A nanobody against the beta subunit of a bacterial aromatic-ring-hydroxylating dioxygenase

The binder covers a mostly helical surface near the start of the dioxygenase beta subunit, along with the edge of a strand from much later in the chain. This surface mixes charged side chains with hydrophobic ones. All structures and binding effects described here come from computation, and none is measured.

Target sequence: MIKREIAEDFLYMEARLIDQRKFCDWLELFTKDGIYWLPINENSKPKDHLSLIYDDDLRRRERIRRLELSPPSQAPFSSTLHVVSNVEVEAGDDDHDVVLHSVQMVYEIRGGDDRQFELGDARIFAARAEHRLRLHDTNWKIVLKRMVLLNRHIPIPNLTFII

Starting nanobody: QVQLQESGGGLVQAGGSLKLSCTASGLDIIRYTMGWFRQIARKKREFVASIMGIVGSTNYLDSVKGRFIISRDDAKNTLYLQMNSLKPEDTAVYYCAAKRMGFLKIEVEEVDYWGQGTQVTVSS

The predicted pose of the binder on its target:
């Protein structure tokens, strides 16, 4: 069982990795069979409904590769800031599983010119987050990162960043 | 007060092994990315290996991959570096380093706390 303080450290660390574009480090948080999932319906199963994102290991690595290969001078990168709150720890099926619940707000600004006069271009994504972790040896890794967006029923163009 | 105390250095012949230890006080290593750096005379400190807290993901300098193994014991608040198949070019002062959790690759400038260093000398 992870204490809430340690669960918060994990979630804050994940947020820092994403926001500072340490994506290879972010990939290492997952087990090989881990899933990064943004469902459209909160109660859906992966097979039953479309998802905004449903990435196994291969798809997660492909997504990161695309993010890293887009040079800033040719296409705007997204800059993100994750705010993580309301952290709760739930025991899993046994002592090797734990579920972290949180509420996250992600501020996203796509890169533009350097004048910075378009302050209203930020997008805000609010989500209920579920991180299911499994203990392997002495290390906790993500077997499921499930983000249920507040606006999941509305088309969301250009999810070219990590939530 | 944070202190990182290295031990386990010494003289060893090429092909031999040493195990370095770093015991931390004033911080909890599970909350940090812990690492080892080394310094050869008159050169900058060089990254050797790191391990993330909680997750346990590791990173290694290419020239030590497969020979060095970083590990930690959270209950003893101690970081280890098992150094195998040592070469004369591994001769250096080895430093324990702690960086706030969040980055696996640690740059020298990012380190929050350093140990005092322990000498490793590999003779041919």
């Amino acid at each position: 069982m992870i204490k809430r303080e340690i669960a918060e450290d994990f979630l804050y660390m994940e947020a820092r990795l994403i926001d500072q574009r340490k994506f290879c480090d972010w990939l290492e948080l997952f087990t090989k069979d881990g899933i990064y999932w943004l469902p459209i319906n909160e109660n859906s199963k992966p097979k039953d409904h479309l998802s905004l994102i449903y990435d196994d290991d291969l798809r997660r690595r492909e997504r990161i590769r695309r993010l890293e290969l887009s040079p800033p001078s040719q296409a705007p990168f997204s800059s993100t800031l994750h705010v993580v709150s309301n952290v709760e720890v739930e025991a899993g099926d046994d002592d090797h599983d734990v579920v972290l619940h949180s509420v996250q707000m992600v501020y996203e600004i796509r890169g533009g010119d350097d004048r910075q006069f378009e302050l209203g271009d930020a997008r805000i994504f609010a989500a209920r987050a579920e991180h299911r972790l499994r203990l392997h040896d002495t290390n906790w890794k993500i077997v499921l990162k499930r983000m249920v967006l507040l606006n999941r029923h509305i088309p969301i163009p250009n999810l070219t960043f990590i939530i | 007060q944070v202190q990182l105390q290295e031990s386990g250095g010494g003289l060893v012949q090429a092909g031999g092994s040493l195990k370095l230890s770093c015991t931390a006080s004033g911080l909890d290593i599970i909350r940090y990315t812990m690492g080892w750096f080394r310094q050869i005379a008159r050169k900058k400190r060089e990254f050797v290996a790191s391990i993330m807290g909680i997750v346990g993901s590791t990173n290694y300098l290419d020239s030590v991959k497969g020979r060095f193994i970083i590990s930690r014991d959270d209950a003893k608040n101690t970081l280890y570096l098992q150094m195998n198949s040592l070469k004369p070019e591994d001769t250096a002062v080895y430093y324990c380093a702690a960086k706030r959790m969040g980055f696996l690759k640690i740059e020298v400038e990012e380190v929050d706390y350093w140990g005092q260093g322990t000498q490793v000398t590999v003779s041919s």

Numbering runs sequentially along each chain and follows no antibody scheme. Target residues are labelled as such, and all others belong to the binder. Position 31 lies in CDR1, positions 52 to 57 in CDR2, and positions 101 to 108 in CDR3. Each variant is made from, and compared with, the best design so far, called the baseline.

Q: What follows from changing glycine 53 to proline and phenylalanine 103 to tyrosine? Gly53 has no steady contact, while Phe103 rests on target Leu17, Gln20 and Lys22.

A: Computed binding goes up, and both mutations enter the baseline. Pro53 packs against target Met13, and Tyr103 keeps the old ring's partners while adding target Arg16. Proline may stiffen CDR2, and a hydroxyl-bearing ring may suit these partly polar surroundings, but neither mutation can be credited alone.

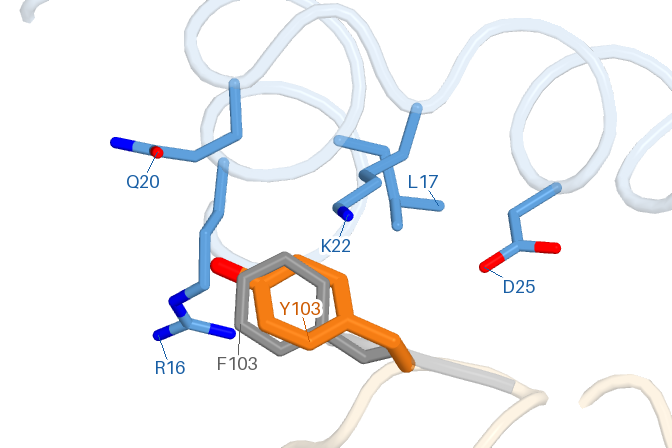
Phenylalanine 103 to tyrosine beside target Arg16, Leu17, Gln20 and Lys22, with the old side chain gray, the new one orange and target residues blue. Here and below, any dashes link polar atoms that lie close in one sampled model; the discussion ignores those that don't recur across predictions.

Q: How does glycine 56 to serine fare? Gly56 only grazes target Asn139.

A: It is predicted to impair binding severely, and the nanobody cannot be placed reliably. So faint a contact does not explain this. The loop may need a backbone shape that glycine adopts easily, or lack room for a side chain.

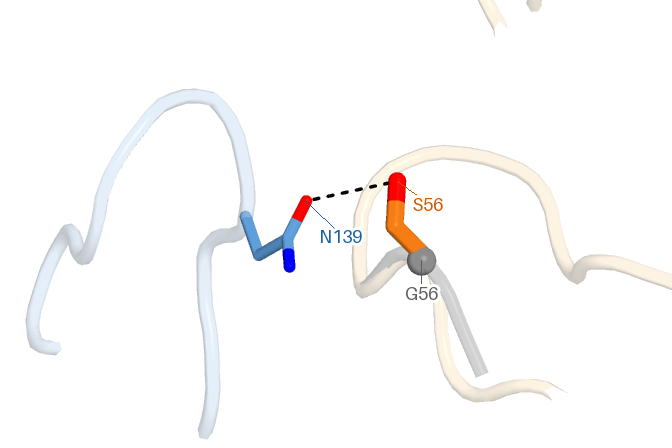
Glycine 56 to serine next to target Asn139.

Q: What about arginine 31 to histidine with serine 57 to arginine? Arg31 forms salt bridges with target Glu5 and Asp9. Ser57 lies against target Glu28 and hydrogen-bonds to it, backbone included.

A: The variant scores far below the baseline, with no dependable model of the complex. Histidine is shorter than arginine and mostly uncharged, so it probably serves the acidic pair poorly. Arginine may also be too bulky for serine's place.

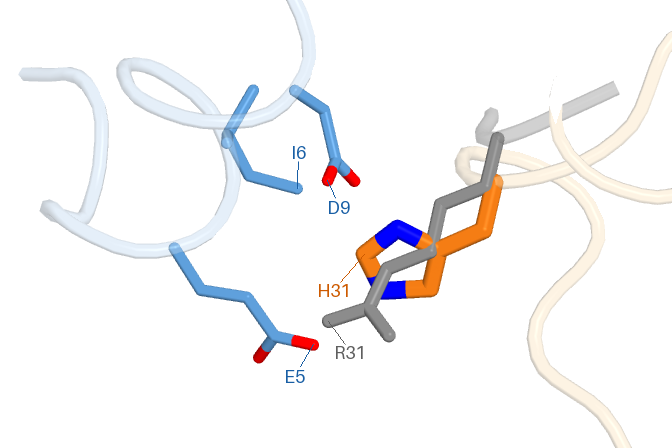
Arginine 31 to histidine near target Glu5, Ile6 and Asp9.

Q: Suppose we change isoleucine 54 to proline and glycine 56 to serine. What then? Ile54 touches target Ile6, Phe10 and Trp140, and shares a backbone hydrogen bond with that tryptophan. Gly56 brushes target Asn139.

A: Computed binding drops sharply, and the binder's position becomes uncertain. Proline could disturb the backbone pairing, but Ser56 does comparable damage alone, so this variant says little about position 54.

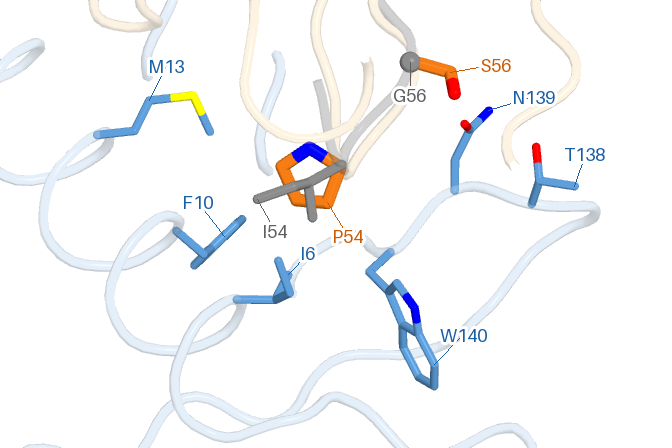
Isoleucine 54 to proline and glycine 56 to serine, laid onto the earlier design's pose near target Ile6, Phe10, Asn139 and Trp140.

Q: What is the effect of valine 55 to threonine plus serine 57 to tyrosine? Val55 sits against target Phe10, Leu29 and Lys141, and Ser57 hydrogen-bonds to target Glu28.

A: This is a much poorer predicted binder, with no trustworthy arrangement on the target. Threonine matches valine's shape but brings a hydroxyl into a largely hydrophobic spot, while tyrosine may crowd the glutamate. Either could be responsible.

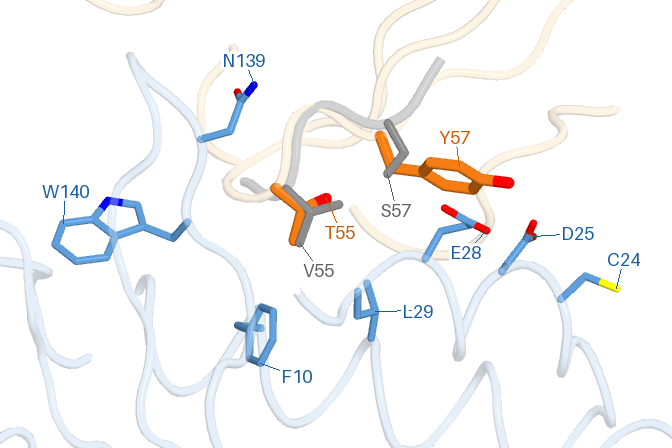
Valine 55 to threonine and serine 57 to tyrosine among target Phe10, Glu28, Leu29 and Trp140.

Q: How do isoleucine 54 to proline and valine 55 to asparagine behave together? The old side chains share target Phe10. Ile54 also meets target Ile6 and Trp140, and Val55 meets target Leu29 and Lys141.

A: The pair is predicted to be very harmful, and no convincing complex emerges. A likely reason is that it replaces two neighboring hydrophobic anchors at once, one with a ring that constrains the backbone and the other with a polar amide.

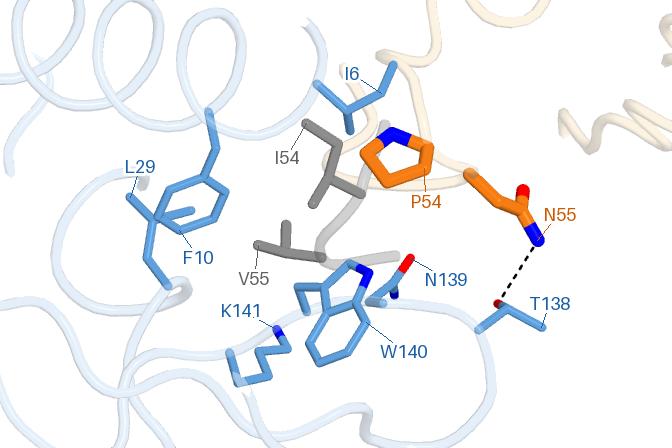
Isoleucine 54 to proline and valine 55 to asparagine by target Ile6, Phe10, Leu29, Trp140 and Lys141.

Q: What happens with arginine 31 to lysine and methionine 101 to leucine? Arg31 pairs with target Glu5 and Asp9. Met101 contacts target Asp9, Met13 and Arg16, and its backbone hydrogen-bonds to that arginine.

A: The mutations are predicted to improve binding, and both are carried forward. Lys31 preserves the salt bridges, and Leu101 keeps only the contacts with target Arg16. Val55 gains target Met13, while a few other CDR2 contacts lapse. These shifts do not clearly explain the improvement.

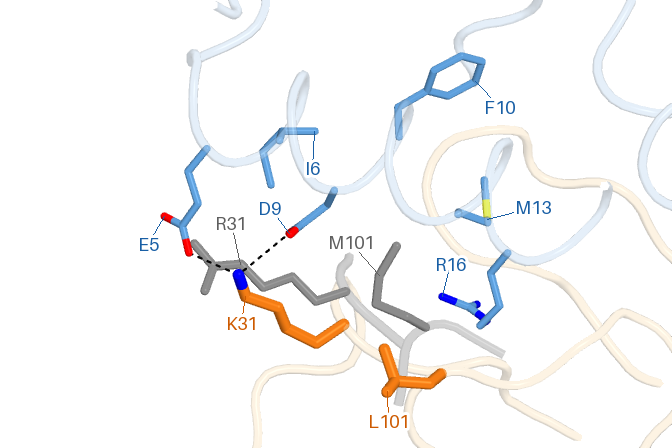
Arginine 31 to lysine and methionine 101 to leucine along target Glu5, Asp9, Met13 and Arg16.

Q: Where do serine 57 to threonine and tyrosine 103 to leucine lead? Ser57 hydrogen-bonds to the backbone of target Glu28, and Tyr103 spans target Arg16, Leu17, Gln20 and Lys22.

A: Computed binding goes down steeply. Thr57 touches the glutamate without the hydrogen bond, Leu103 retains only target Lys22, and Lys31 loses its salt bridge to target Asp9. Leucine probably cannot cover what the flat ring covers, though threonine may share the blame.

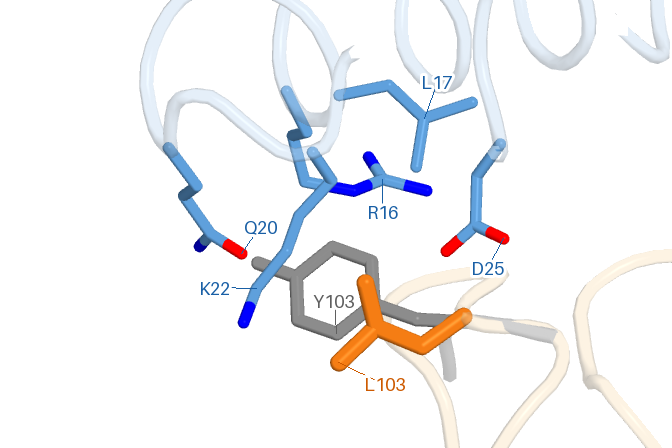
Tyrosine 103 to leucine facing target Arg16, Leu17, Gln20 and Lys22.

Q: What comes of proline 53 to leucine with leucine 101 to phenylalanine? Pro53 now just skims target Met13. Leu101 leans on target Arg16 and hydrogen-bonds to it through the backbone.

A: The result scores well below the baseline, and its placement is unreliable. Both replacements are larger, so crowding against the helix is plausible, though the two effects cannot be separated.

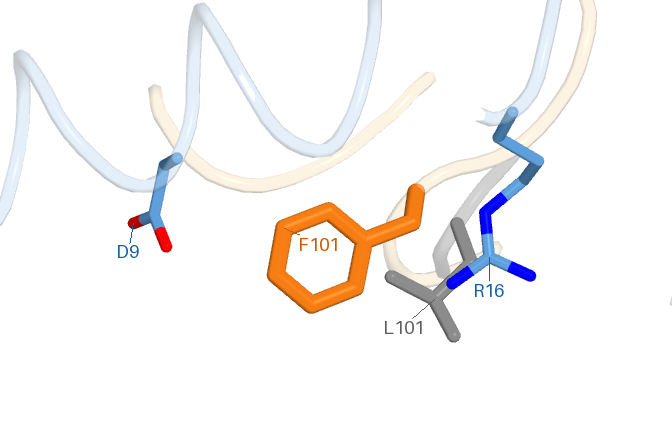
Leucine 101 to phenylalanine near target Asp9 and Arg16.

Q: And lysine 31 to glycine with tyrosine 103 to threonine? Lys31 bridges target Glu5 and Asp9, while Tyr103 covers target Arg16, Leu17, Gln20 and Lys22.

A: Predicted binding falls a long way, and the model settles on no clear binding mode. Removing the positive charge and the ring together presumably weakens two separate parts of the interface.

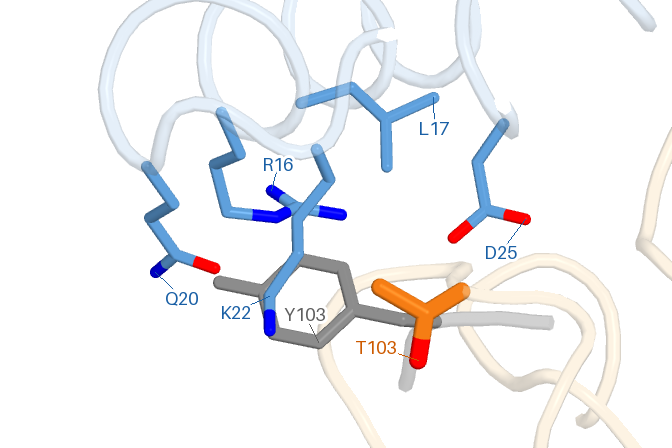
Tyrosine 103 to threonine beside target Arg16, Leu17, Gln20 and Lys22.

Q: How does the design respond to tyrosine 103 to methionine and lysine 105 to serine? Tyr103 lies across target Arg16, Leu17, Gln20 and Lys22, whereas Lys105 hardly reaches target Asp25.

A: It becomes a far poorer predicted binder. Met103 holds only target Gln20, and Ser105 stays as marginal as the lysine. The missing ring is the likelier cause, since a flexible chain offers no comparable flat face.

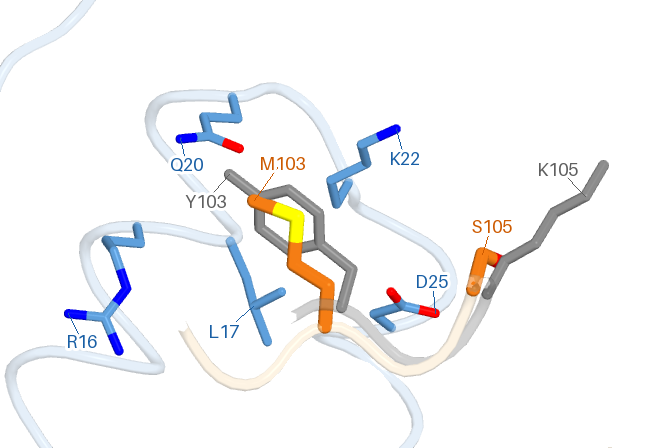
Tyrosine 103 to methionine and lysine 105 to serine near target Arg16, Leu17, Gln20, Lys22 and Asp25.

Q: What do isoleucine 54 to threonine and tyrosine 103 to proline do? Here Ile54 contacts target Ile6, Asp9 and Phe10 and pairs with the backbone of target Trp140. Tyr103 has its usual partners, target Arg16, Leu17, Gln20 and Lys22.

A: They are predicted to impair binding greatly, leaving the docking in doubt. Threonine offers less hydrophobic surface and proline lacks tyrosine's reach, so both loops may lose their hold.

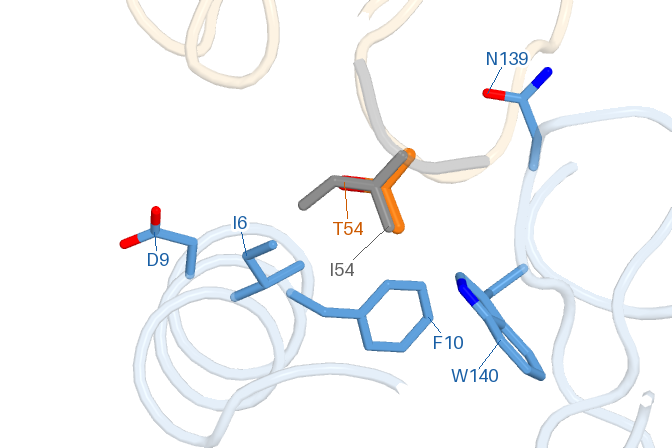
Isoleucine 54 to threonine by target Ile6, Asp9, Phe10 and Trp140.

Q: What is the outcome of glycine 102 to proline? The Gly102 backbone hydrogen-bonds to target Arg16.

A: The mutation is predicted to be helpful and joins the baseline. Pro102 packs against target Met13 and Arg16 in place of that hydrogen bond. Met52 shifts from target Met13 to target Glu28, and Pro53 regains the methionine. The new ring probably supplies useful nonpolar surface and may steady CDR3. As the only mutation, it earns the credit.

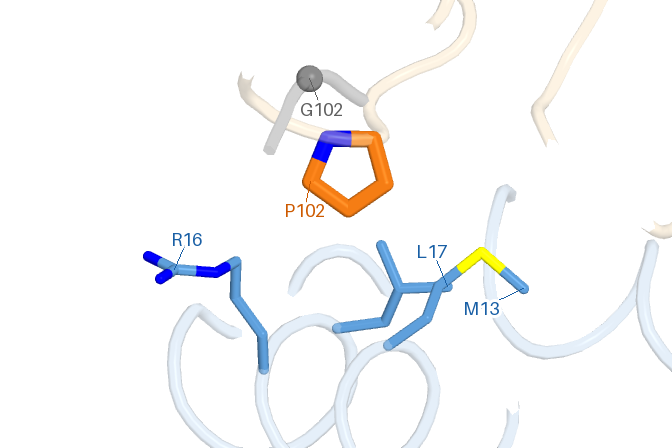
Glycine 102 to proline beside target Met13, Arg16 and Leu17.

Q: What about lysine 31 to arginine with lysine 105 to glutamate? Lys31 rests on target Glu5 and Ile6 and forms salt bridges with target Glu5 and Asp9. Lys105 has no lasting contact.

A: Computed binding is about the same, so the baseline stays. Arg31 reproduces lysine's contacts, and Glu105 remains clear of the target. Either long, positive side chain seems to serve at 31.

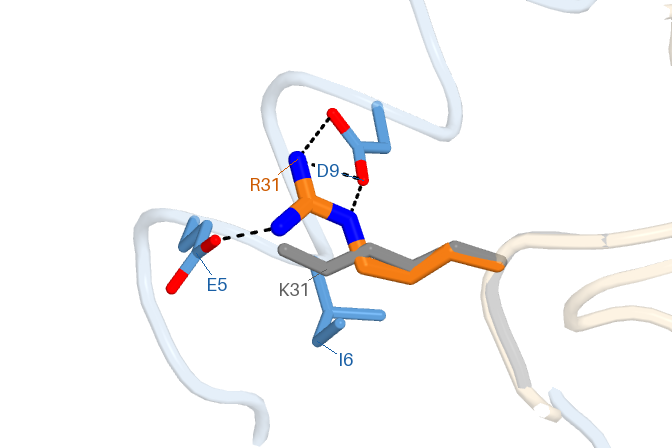
Lysine 31 to arginine facing target Glu5, Ile6 and Asp9.

Q: How does lysine 31 to arginine fare alongside valine 108 to proline? Lys31 engages target Glu5, Ile6 and Asp9, and Val108 makes no consistent contact.

A: The combination is predicted to be harmless but brings no gain, and it is not kept. Arg31 again holds the same partners, although Tyr103 loses target Gln20. Pro108 stays off the interface, which may be why it is tolerated.

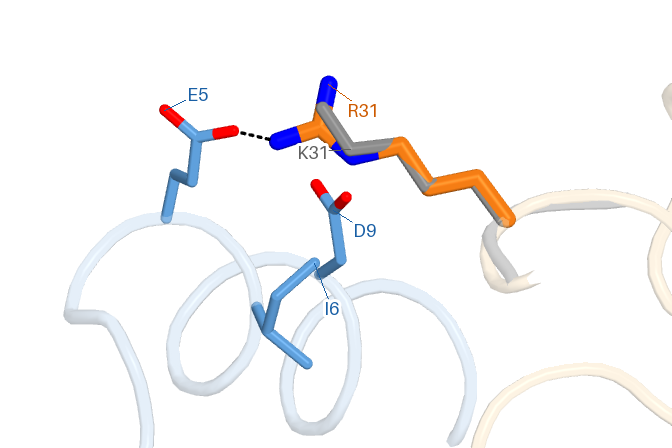
Lysine 31 to arginine with target Glu5, Ile6 and Asp9.

Q: What follows from aspartate 28 to glutamate, in CDR1, with valine 108 to proline? Neither old residue steadily touches the target.

A: The variant scores roughly level with the baseline and is not adopted. The binder's Glu28 comes near the like charge of target Glu5, Ile30 gains target Ile6, and Pro108 makes no contact. Any repulsion may be weak or offset by the added packing.

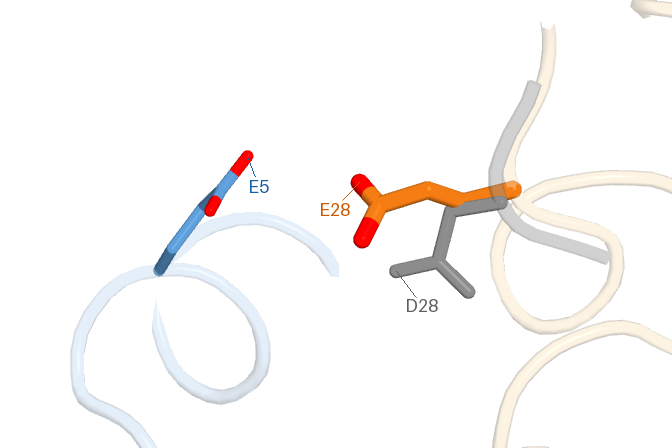
Aspartate 28 to glutamate near target Glu5.

The best design overall carries Lys31, Pro53, Leu101, Pro102 and Tyr103. It is a far better predicted binder than the starting nanobody, and its interface is modelled with confidence.

Final sequence: QVQLQESGGGLVQAGGSLKLSCTASGLDIIKYTMGWFRQIARKKREFVASIMPIVGSTNYLDSVKGRFIISRDDAKNTLYLQMNSLKPEDTAVYYCAAKRLPYLKIEVEEVDYWGQGTQVTVSS

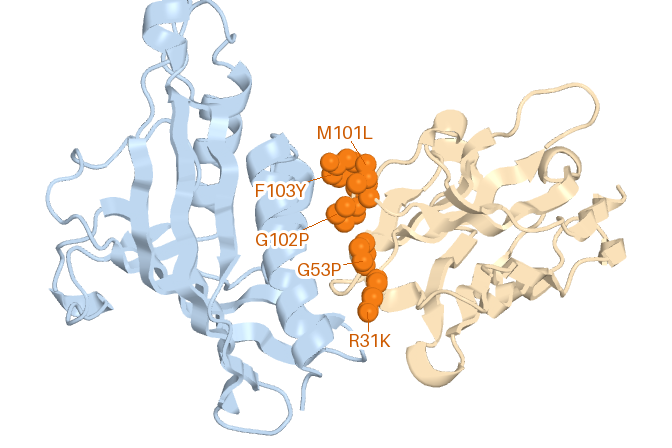
The whole final complex, with the target pale blue, the binder pale orange and side chains that differ from the start as orange spheres.

What does this target want from a binder? The predictions favor lysine or arginine at 31, facing target Glu5 and Asp9. In CDR2 they favor hydrophobic Ile54 and Val55 around target Phe10, with the backbone of 54 bonded to target Trp140, followed by glycine at 56 and a small hydrogen-bonding serine beside target Glu28. Pro53 and Pro102 both meet target Met13, and Pro102 and Leu101 lie against target Arg16. Position 103 appears to need an aromatic ring across target Arg16, Leu17, Gln20 and Lys22, while the Leu104 backbone bonds to target Asp25. Positions 28, 105 and 108 seem more forgiving.

The predictions argue against losing the charge at 31 or the ring at 103, against polar residues or proline in the hydrophobic pair at 54 and 55, and against added bulk at 53, 57 or 101. Those warnings come from paired mutations and remain inferences. The one isolated in a variant of its own is to avoid serine in place of Gly56.